# Substitutions in a minibinder against a MoaD/ThiS family protein

The target was a MoaD/ThiS family protein from a Chloroflexota bacterium.

Target sequence: MKITVELQGYLDQYAPGEDATFSYEVAGGATVGDVLERLEISEELAAAVIVGGEATDRERTLAEGDRLTLMPPLAGG

Starting binder sequence: SNEFRRKVRMRYELLAHIRRIVEEFRRRGAPEELLREIEELVEKGLENIEDRAAFRRYLRQIMRVLKRAREQAPQ

Predicted complex (target, then binder):
């Protein structure tokens, strides 16, 4: 299934290309935690998880077309 | 370019945060050998701060050792 990933702040270093927002293919039934592991982002660096505009956590199961936003612990900017 | 300078600044901020995590893990009693390995890799990341490909290789190594350190930290 395909999702959209948005990496904010210094998390953009984990993007596969130049853009901090990208399409990402994952297995059906994948969780936010599964995405973090595949991108090799330590849980200490991803303090906020947003799916579909709602704050959530690593246990959230993703669906086709979901938008996943990952934010570092400190306020951006 | 401005975008290049911004990305380099973000790499510095990322490494600074990783150092804070190392100090927290040290305080919690994680194995010092793993923490020193992370610190050495951070220094290599700093030496390569403008080389995106090299920096990303060191970042991946840092994250793998950090995961091991977290797994071996008390609590």
């Amino acid at each position: 299934m395909k999702i959209t990933v948005e990496l904010q702040g210094y998390l953009d270093q984990y993007a596969p290309g130049e853009d901090a927002t990208f399409s990402y293919e994952v297995a059906g039934g994948a969780t936010v935690g599964d995405v973090l592991e595949r991108l090799e982002i330590s849980e200490e660096l991803a303090a906020a998880v947003i799916v579909g505009g709602e704050a959530t956590d690593r246990e959230r199961t993703l669906a086709e077309g979901d938008r996943l936003t990952l934010m570092p612990p400190l306020a951006g900017g | 370019s401005n975008e290049f300078r911004r990305k380099v600044r973000m790499r510095y901020e990322l490494l600074a945060h990783i150092r804070r995590i190392v100090e927290e893990f040290r305080r919690r009693g994680a194995p010092e050998e793993l923490l020193r390995e992370i610190e050495e890799l951070v220094e290599k990341g700093l030496e390569n701060i403008e080389d995106r490909a090299a920096f990303r290789r060191y970042l991946r190594q840092i994250m793998r050792v950090l995961k091991r350190a977290r797994e071996q930290a008390p609590q």

Every structure and binding outcome described here came from computational prediction, and none was measured.

1. Against the starting design, I18F was predicted to lose on binding. I18, on the binder's first helix, had no lasting contact with the target, and with phenylalanine there the complex could not be modelled reliably. The larger ring may have disturbed the binder's own packing, but no lost contact explained the result. The starting design was kept.

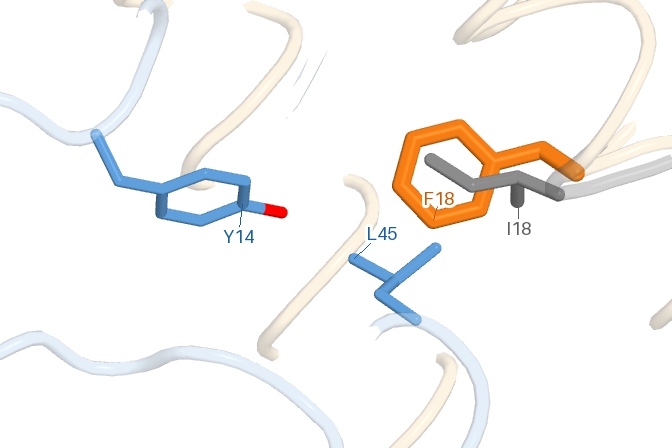
I18F near target Y14 and L45, with the old side chain in gray, the new one in orange and target residues in blue. These views use one predicted model apiece and draw its polar contacts as dashes; the text counts only contacts that most of the models share.

2. For E13K/F55Y, the predicted verdict was weaker binding. Binder E13, on helix 1, had only grazed target Y10, as had binder F55, on helix 3, target Q13. The mutant reversed a charge and added a hydroxyl to a ring, but it gave no trustworthy arrangement from which to judge either substitution, and both were dropped.

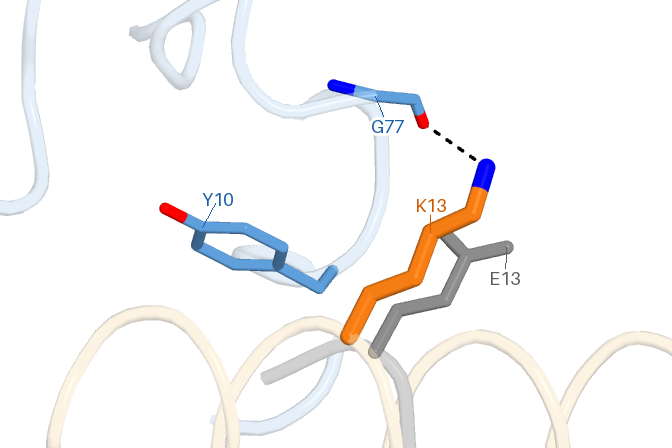
E13K beside target Y10 and G77.

3. The Y12R/R56K mutant was expected to bind about as tightly as the best design so far. Binder position 12 made no steady contact with either side chain. Binder R56 had hydrogen-bonded to the target backbone at Q13 and A15, and lysine kept the bond to A15, suggesting that another long, positive donor could serve here. The starting design stayed in place.

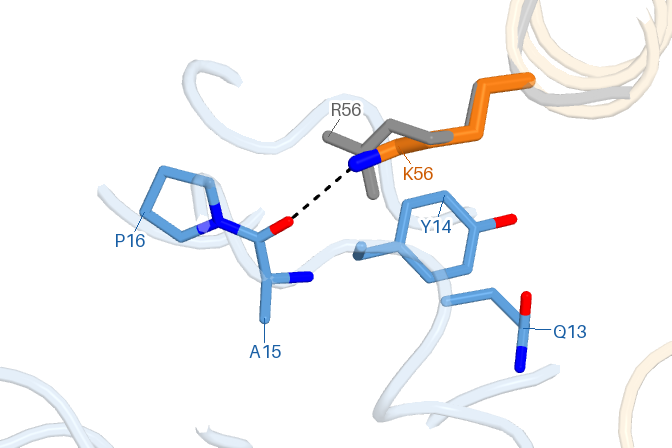
R56K with target Q13, Y14, A15 and P16.

4. Against the best design so far, F25H/M63V was a likely tie in modelled binding. Histidine replaced the packing of binder F25 against target E44 with a hydrogen bond. Valine still touched target S42, but lost methionine's reach to Y14 and L45. Elsewhere, binder R60 gained a salt bridge to target E40, and binder H17 switched its hydrogen bond from target Y10 to the E44 backbone. Gains and losses may have cancelled, and the pair was not kept.

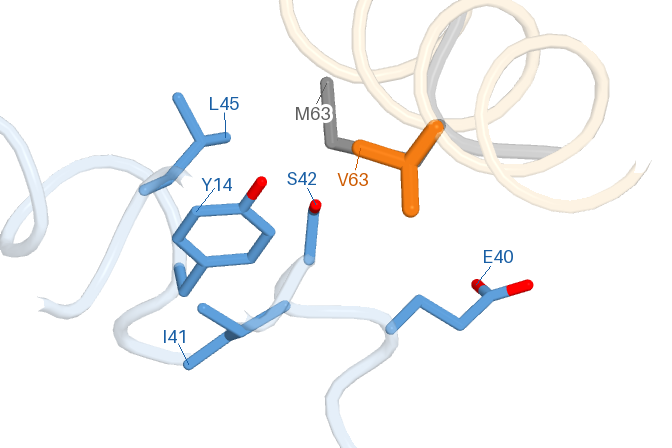
M63V among target Y14, E40, S42 and L45.

5. With M10E/M63Q in the binder, predicted binding improved. Q63 still lay against target Y14, and now hydrogen-bonded to it and to the backbone of target S42, as an amide is well equipped to do. E10 kept methionine's contacts with target G9 and Y10, although it brought a negative charge near target D12, which gained a salt bridge from binder K7. The new hydrogen bonds were a plausible source of the gain, but neither substitution was tested alone. Both were carried forward.

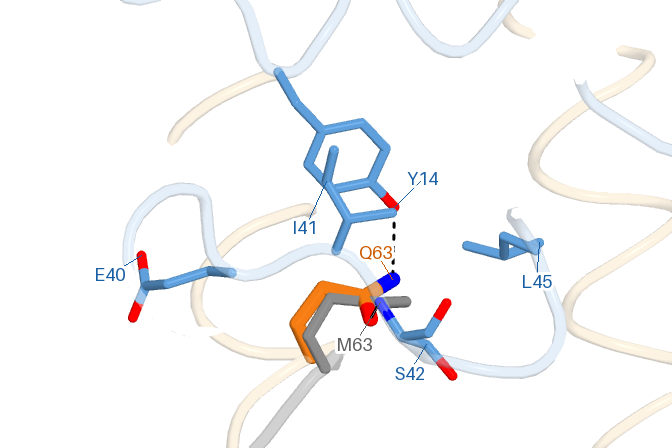
M63Q among target Y14, E40, S42 and L45.

6. The E10I/K67R mutant was expected to bind less tightly than the best design so far. Isoleucine removed the like-charge pairing with target D12 and stayed against Y10, but lost target G9. On helix 3, binder K67 had formed a salt bridge with target E37, which arginine hardly reached despite having the same charge. Geometry may therefore have mattered as well as charge. Neither substitution was retained.

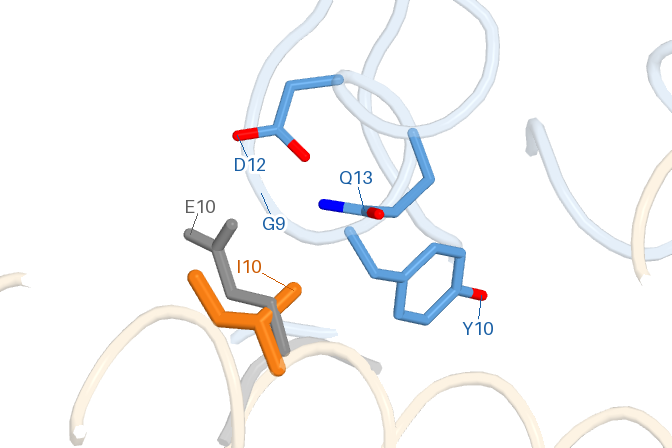
E10I with target G9, Y10, D12 and Q13.

7. Against the best design so far, I21T/Q63L was predicted to lose heavily. Binder I21 had rested on target E44 and L45, and threonine offered less nonpolar surface. Leucine, in turn, could not supply the hydrogen bonds that binder Q63 made to target Y14 and S42. Either loss could have mattered, but the mutant could not be placed on the target with confidence, and it was discarded.

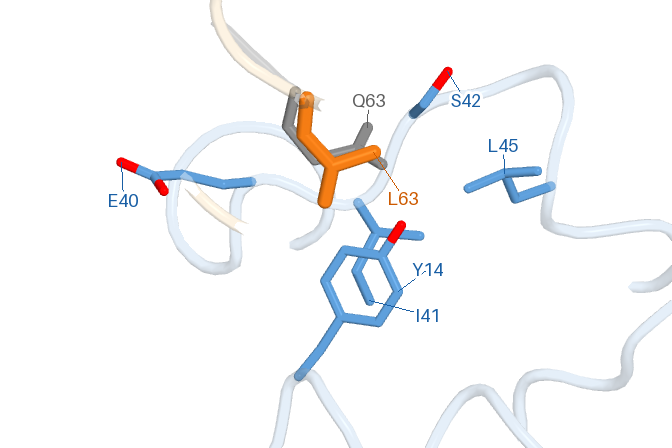
Q63L with target Y14, E40, S42 and L45.

8. The computed verdict on L59Y/K67Q was much weaker binding. Binder L59 had sat against target Y14, while binder K67 paired with target E37. The mutant put a bulkier side chain at the first site and removed the charge at the second. No dependable complex emerged, so this pair alone could not show which mattered more, and it was set aside.

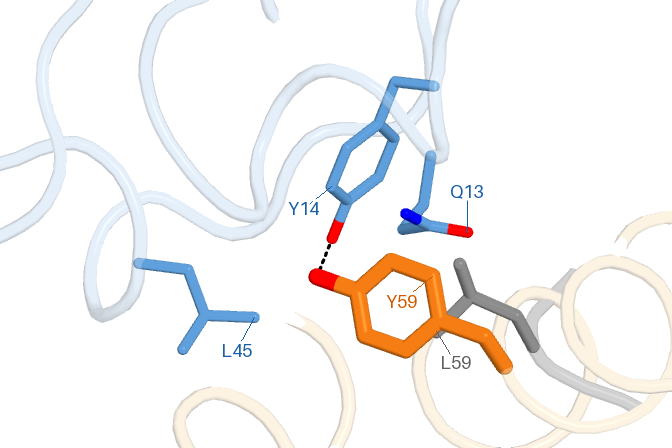
L59Y near target Q13, Y14 and L45.

9. Taken alone, R64E was expected to bind less tightly than the best design so far. Binder R64, on helix 3, had formed a salt bridge with target E40, whereas glutamate found no stable partner. Binder R60 came to lie against E40, and binder F25 lost touch with target E44. This acidic target loop appeared to prefer a positive neighbour, and R64 stayed.

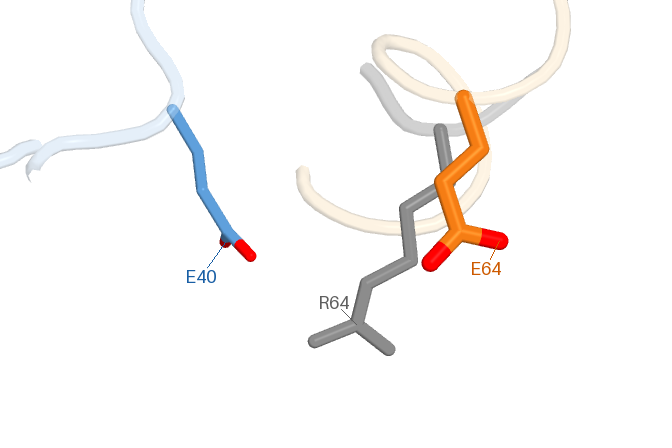
R64E beside target E40.

10. Against the best design so far, L14F lost by a wide margin in predicted binding. Binder L14, on helix 1, had nestled among target Y10, Q13, Y14 and L45. With phenylalanine, no convincing binding mode was found. A rigid aromatic ring was probably a poor match for the space that leucine filled, even though both are hydrophobic. Leucine was kept.

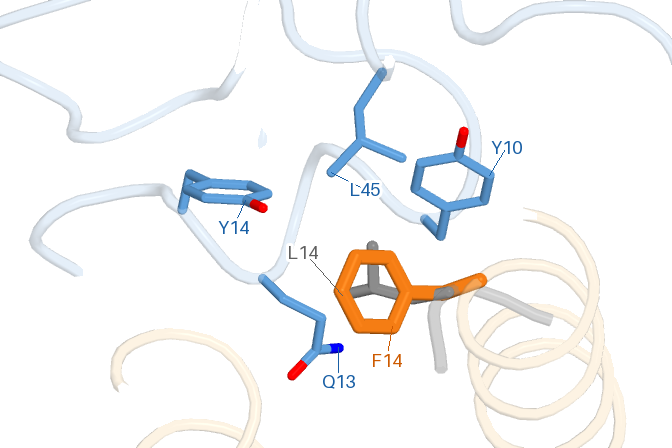
L14F among target Y10, Q13, Y14 and L45.

11. With L59V/Q63G in the binder, modelled binding worsened. Valine preserved the contact with target Y14, but glycine gave up the hydrogen bonds to target Y14 and S42 and only brushed E40. Binder R60 picked up contacts with Y14, while binder L14 and R11 lost theirs with target Y14 and Q13, respectively. Glycine also tends to destabilize helices, which made it the likelier cause, though it was not isolated. The pair was dropped.

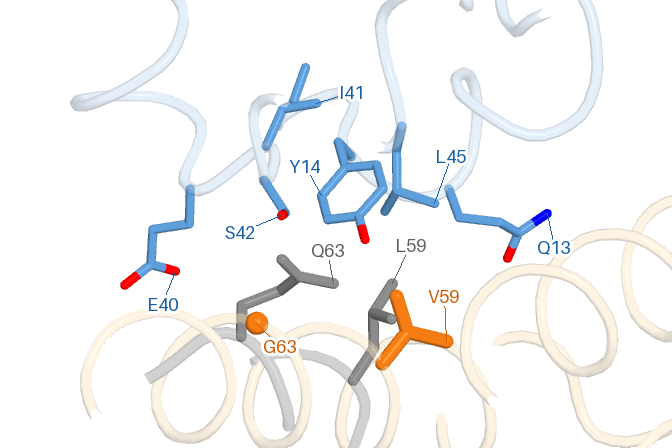
L59V/Q63G with target Q13, Y14, E40 and S42.

12. On its own, L59Y was expected to bind far less tightly than the best design so far. Where leucine had lain against target Y14, tyrosine left the binder without a reliable placement. This substitution was thus enough for a large loss without the K67Q that accompanied it in mutant 8, presumably because the phenol ring was too bulky for the site. L59 remained.

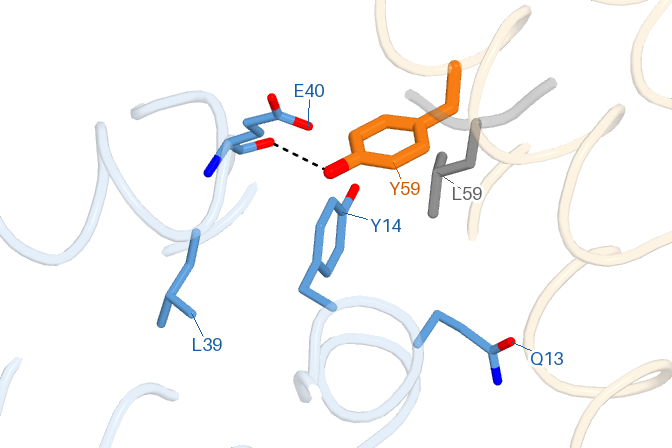
L59Y with target Q13, Y14, L39 and E40.

13. Against the best design so far, E13Y/R64I was predicted to lose on binding. Tyrosine at binder position 13 skimmed target Y10 just as glutamate had, while isoleucine gave up the salt bridge to target E40. A new hydrogen bond from binder E10 to the target Y10 backbone apparently did not compensate. The result fitted the need for a positive charge suggested by R64E, although E13Y may have contributed. Neither was kept.

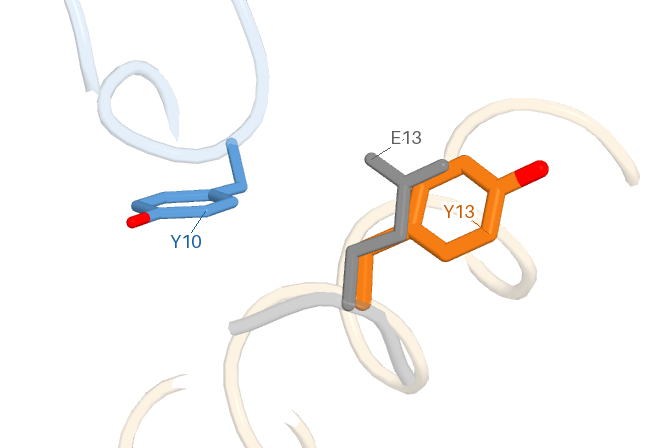
E13Y beside target Y10.

14. For E10T/R70E, the predicted verdict was far weaker binding. Threonine hydrogen-bonded to target D12 and Q13, which looked favorable locally. At binder position 70, however, a salt bridge with target E44 gave way to a negative charge close to target E43 and E44. Hydrogen bonds from binder H17 to target Y10 and from binder R56 to target Q13 also disappeared. Repulsion was the most natural inference, though unproven in a double mutant, and the pair was rejected.

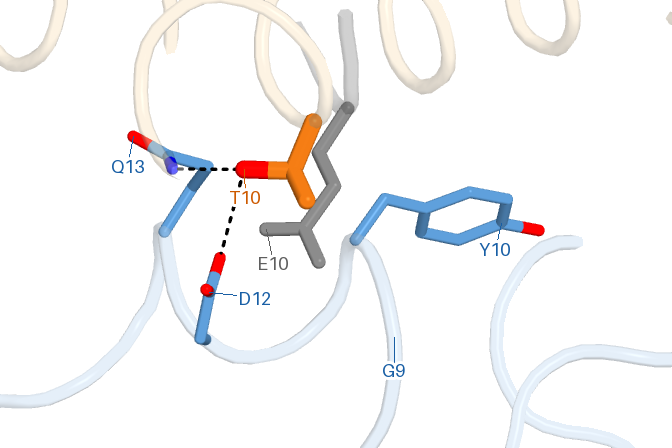
E10T with target G9, Y10, D12 and Q13.

15. Taken alone, K67Q was expected to bind less tightly than the best design so far. Neutral glutamine lost lysine's salt bridge to target E37 and made no regular contact in its place. Together with the arginine in mutant 6, this suggested that the site needed a positive group positioned to reach E37. K67 was retained.

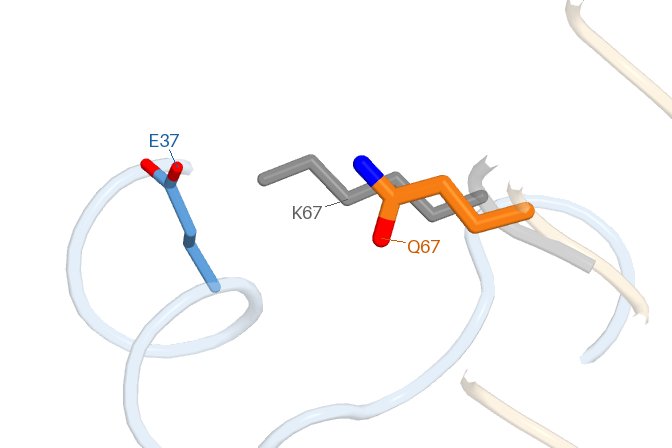
K67Q beside target E37.

16. Against the best design so far, E13H/R56F lost heavily in computed binding. Histidine, like glutamate, scarcely met target Y10. Phenylalanine leaned on target Q13 and Y14, but could not replace arginine's hydrogen bonds to the backbone of Q13 and A15, and binder K7 lost its salt bridge to target D12. Since lysine had been tolerated at binder position 56, the missing donor was a reasonable suspect, without clearing E13H. Both were discarded.

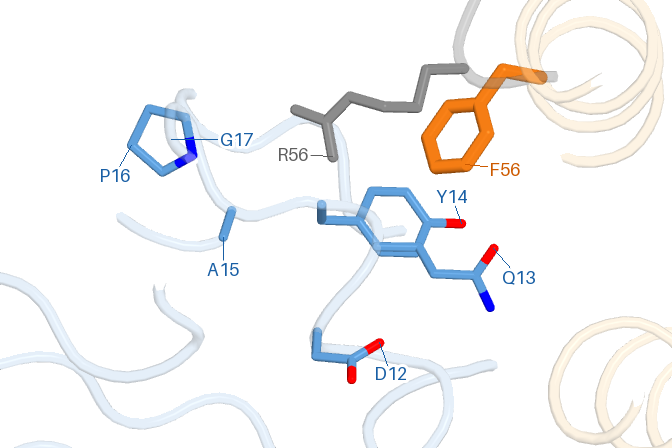
R56F near target Q13, Y14, A15 and P16.

17. With H17D in the binder, predicted binding improved. Histidine, on helix 1, had hydrogen-bonded to target Y10 and touched Y10, L45 and P73. The smaller aspartate kept only the bond and the packing with Y10. Elsewhere, binder R52 gained a salt bridge to target E18, and binder Q63 settled against target E40. A carboxylate is a good acceptor for a tyrosine hydroxyl, which may have outweighed the lost surface. H17D was carried forward with M10E/M63Q.

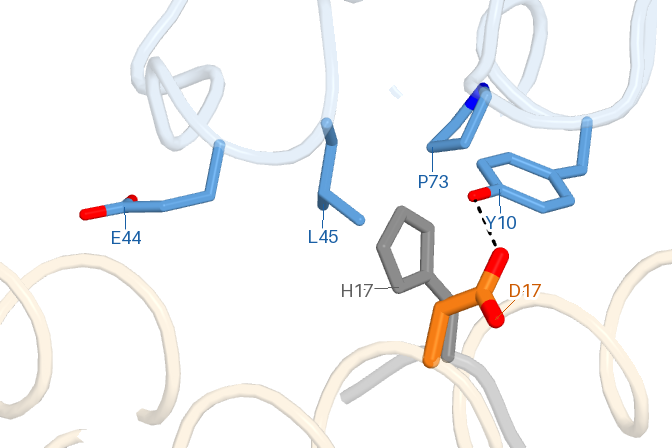
H17D with target Y10, E44, L45 and P73.

18. The D17Y mutant was expected to bind far less tightly than the best design so far. Tyrosine reached target L45 and P73, as histidine once had, but neither bonded to nor lay against target Y10. Binder E13 also lost contact with Y10, and binder R70 lost a hydrogen bond to target S42. Engaging Y10 seemed more valuable here than covering nearby nonpolar surface, and D17 stayed.

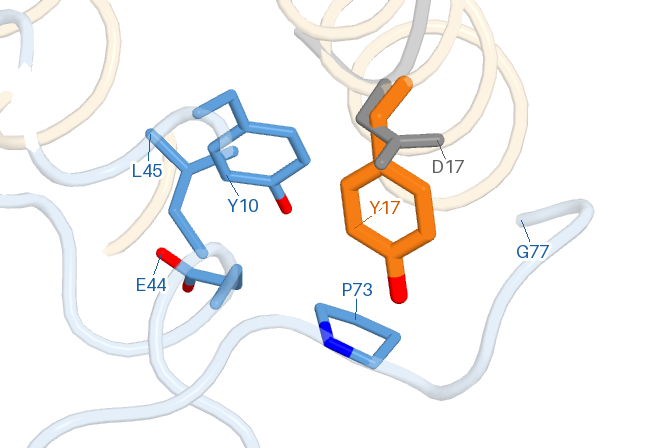
D17Y with target Y10, L45, P73 and G77.

19. Against the best design so far, which now carried D17, L14F was again predicted to lose heavily. Phenylalanine kept leucine's contacts with target Y10 and L45 but lost Q13 and Y14. Binder R11 and R52 let go of target Q13 and G17, while binder D17, I18 and R20 met target P73, L45 and G77, respectively. The ring appeared to shift the binder across the surface, and it was not kept.

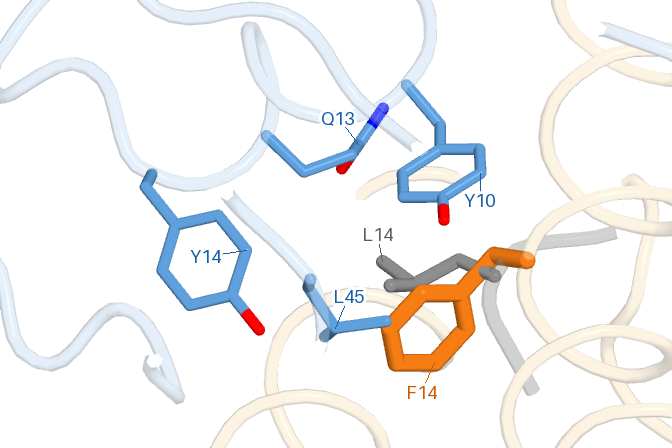
L14F with target Y10, Q13, Y14 and L45.

The best design overall was mutant 17, which carried M10E/H17D/M63Q. It was predicted to bind far better than the starting design, with moderate confidence in the modelled interface.

Final binder sequence: SNEFRRKVRERYELLADIRRIVEEFRRRGAPEELLREIEELVEKGLENIEDRAAFRRYLRQIQRVLKRAREQAPQ

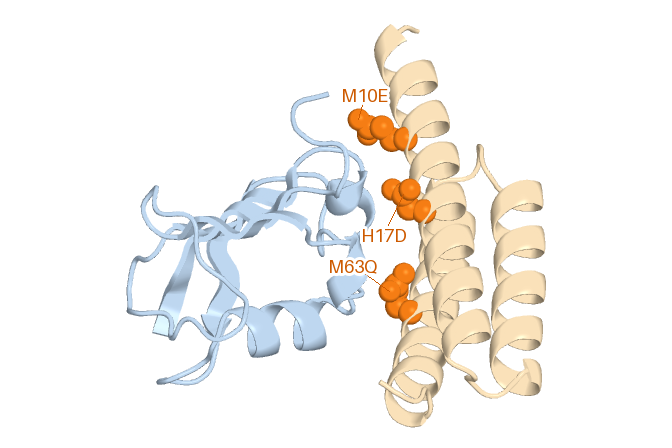
The whole final complex, with the target in pale blue, the binder in pale orange and side chains that differ from the start as orange spheres.

The predictions favored a binder whose helices 1 and 3 met target Y10, Y14 and L45 with medium-sized aliphatic side chains, namely L14, I21 and L59. Beside these they favored hydrogen-bonding groups: binder D17 for target Y10, binder Q63 for target Y14 and the S42 backbone, and arginine or lysine at binder position 56 for the target backbone around A15. The evidence for positions 21, 56 and 63 came only from double mutants, and the contribution of binder E10 was never separated.

Around that center, the models preferred positive side chains facing the target's acids, with binder K7, R52, R64 and K67 meeting target D12, E18, E40 and E37, respectively, and binder R70 meeting target E43 and E44. Single substitutions supported this at positions 64 and 67. In the binder, the predictions argued against phenylalanine at 14, tyrosine at 17 or 59, and removing or reversing the positive charges that faced the target's glutamates along helix 3.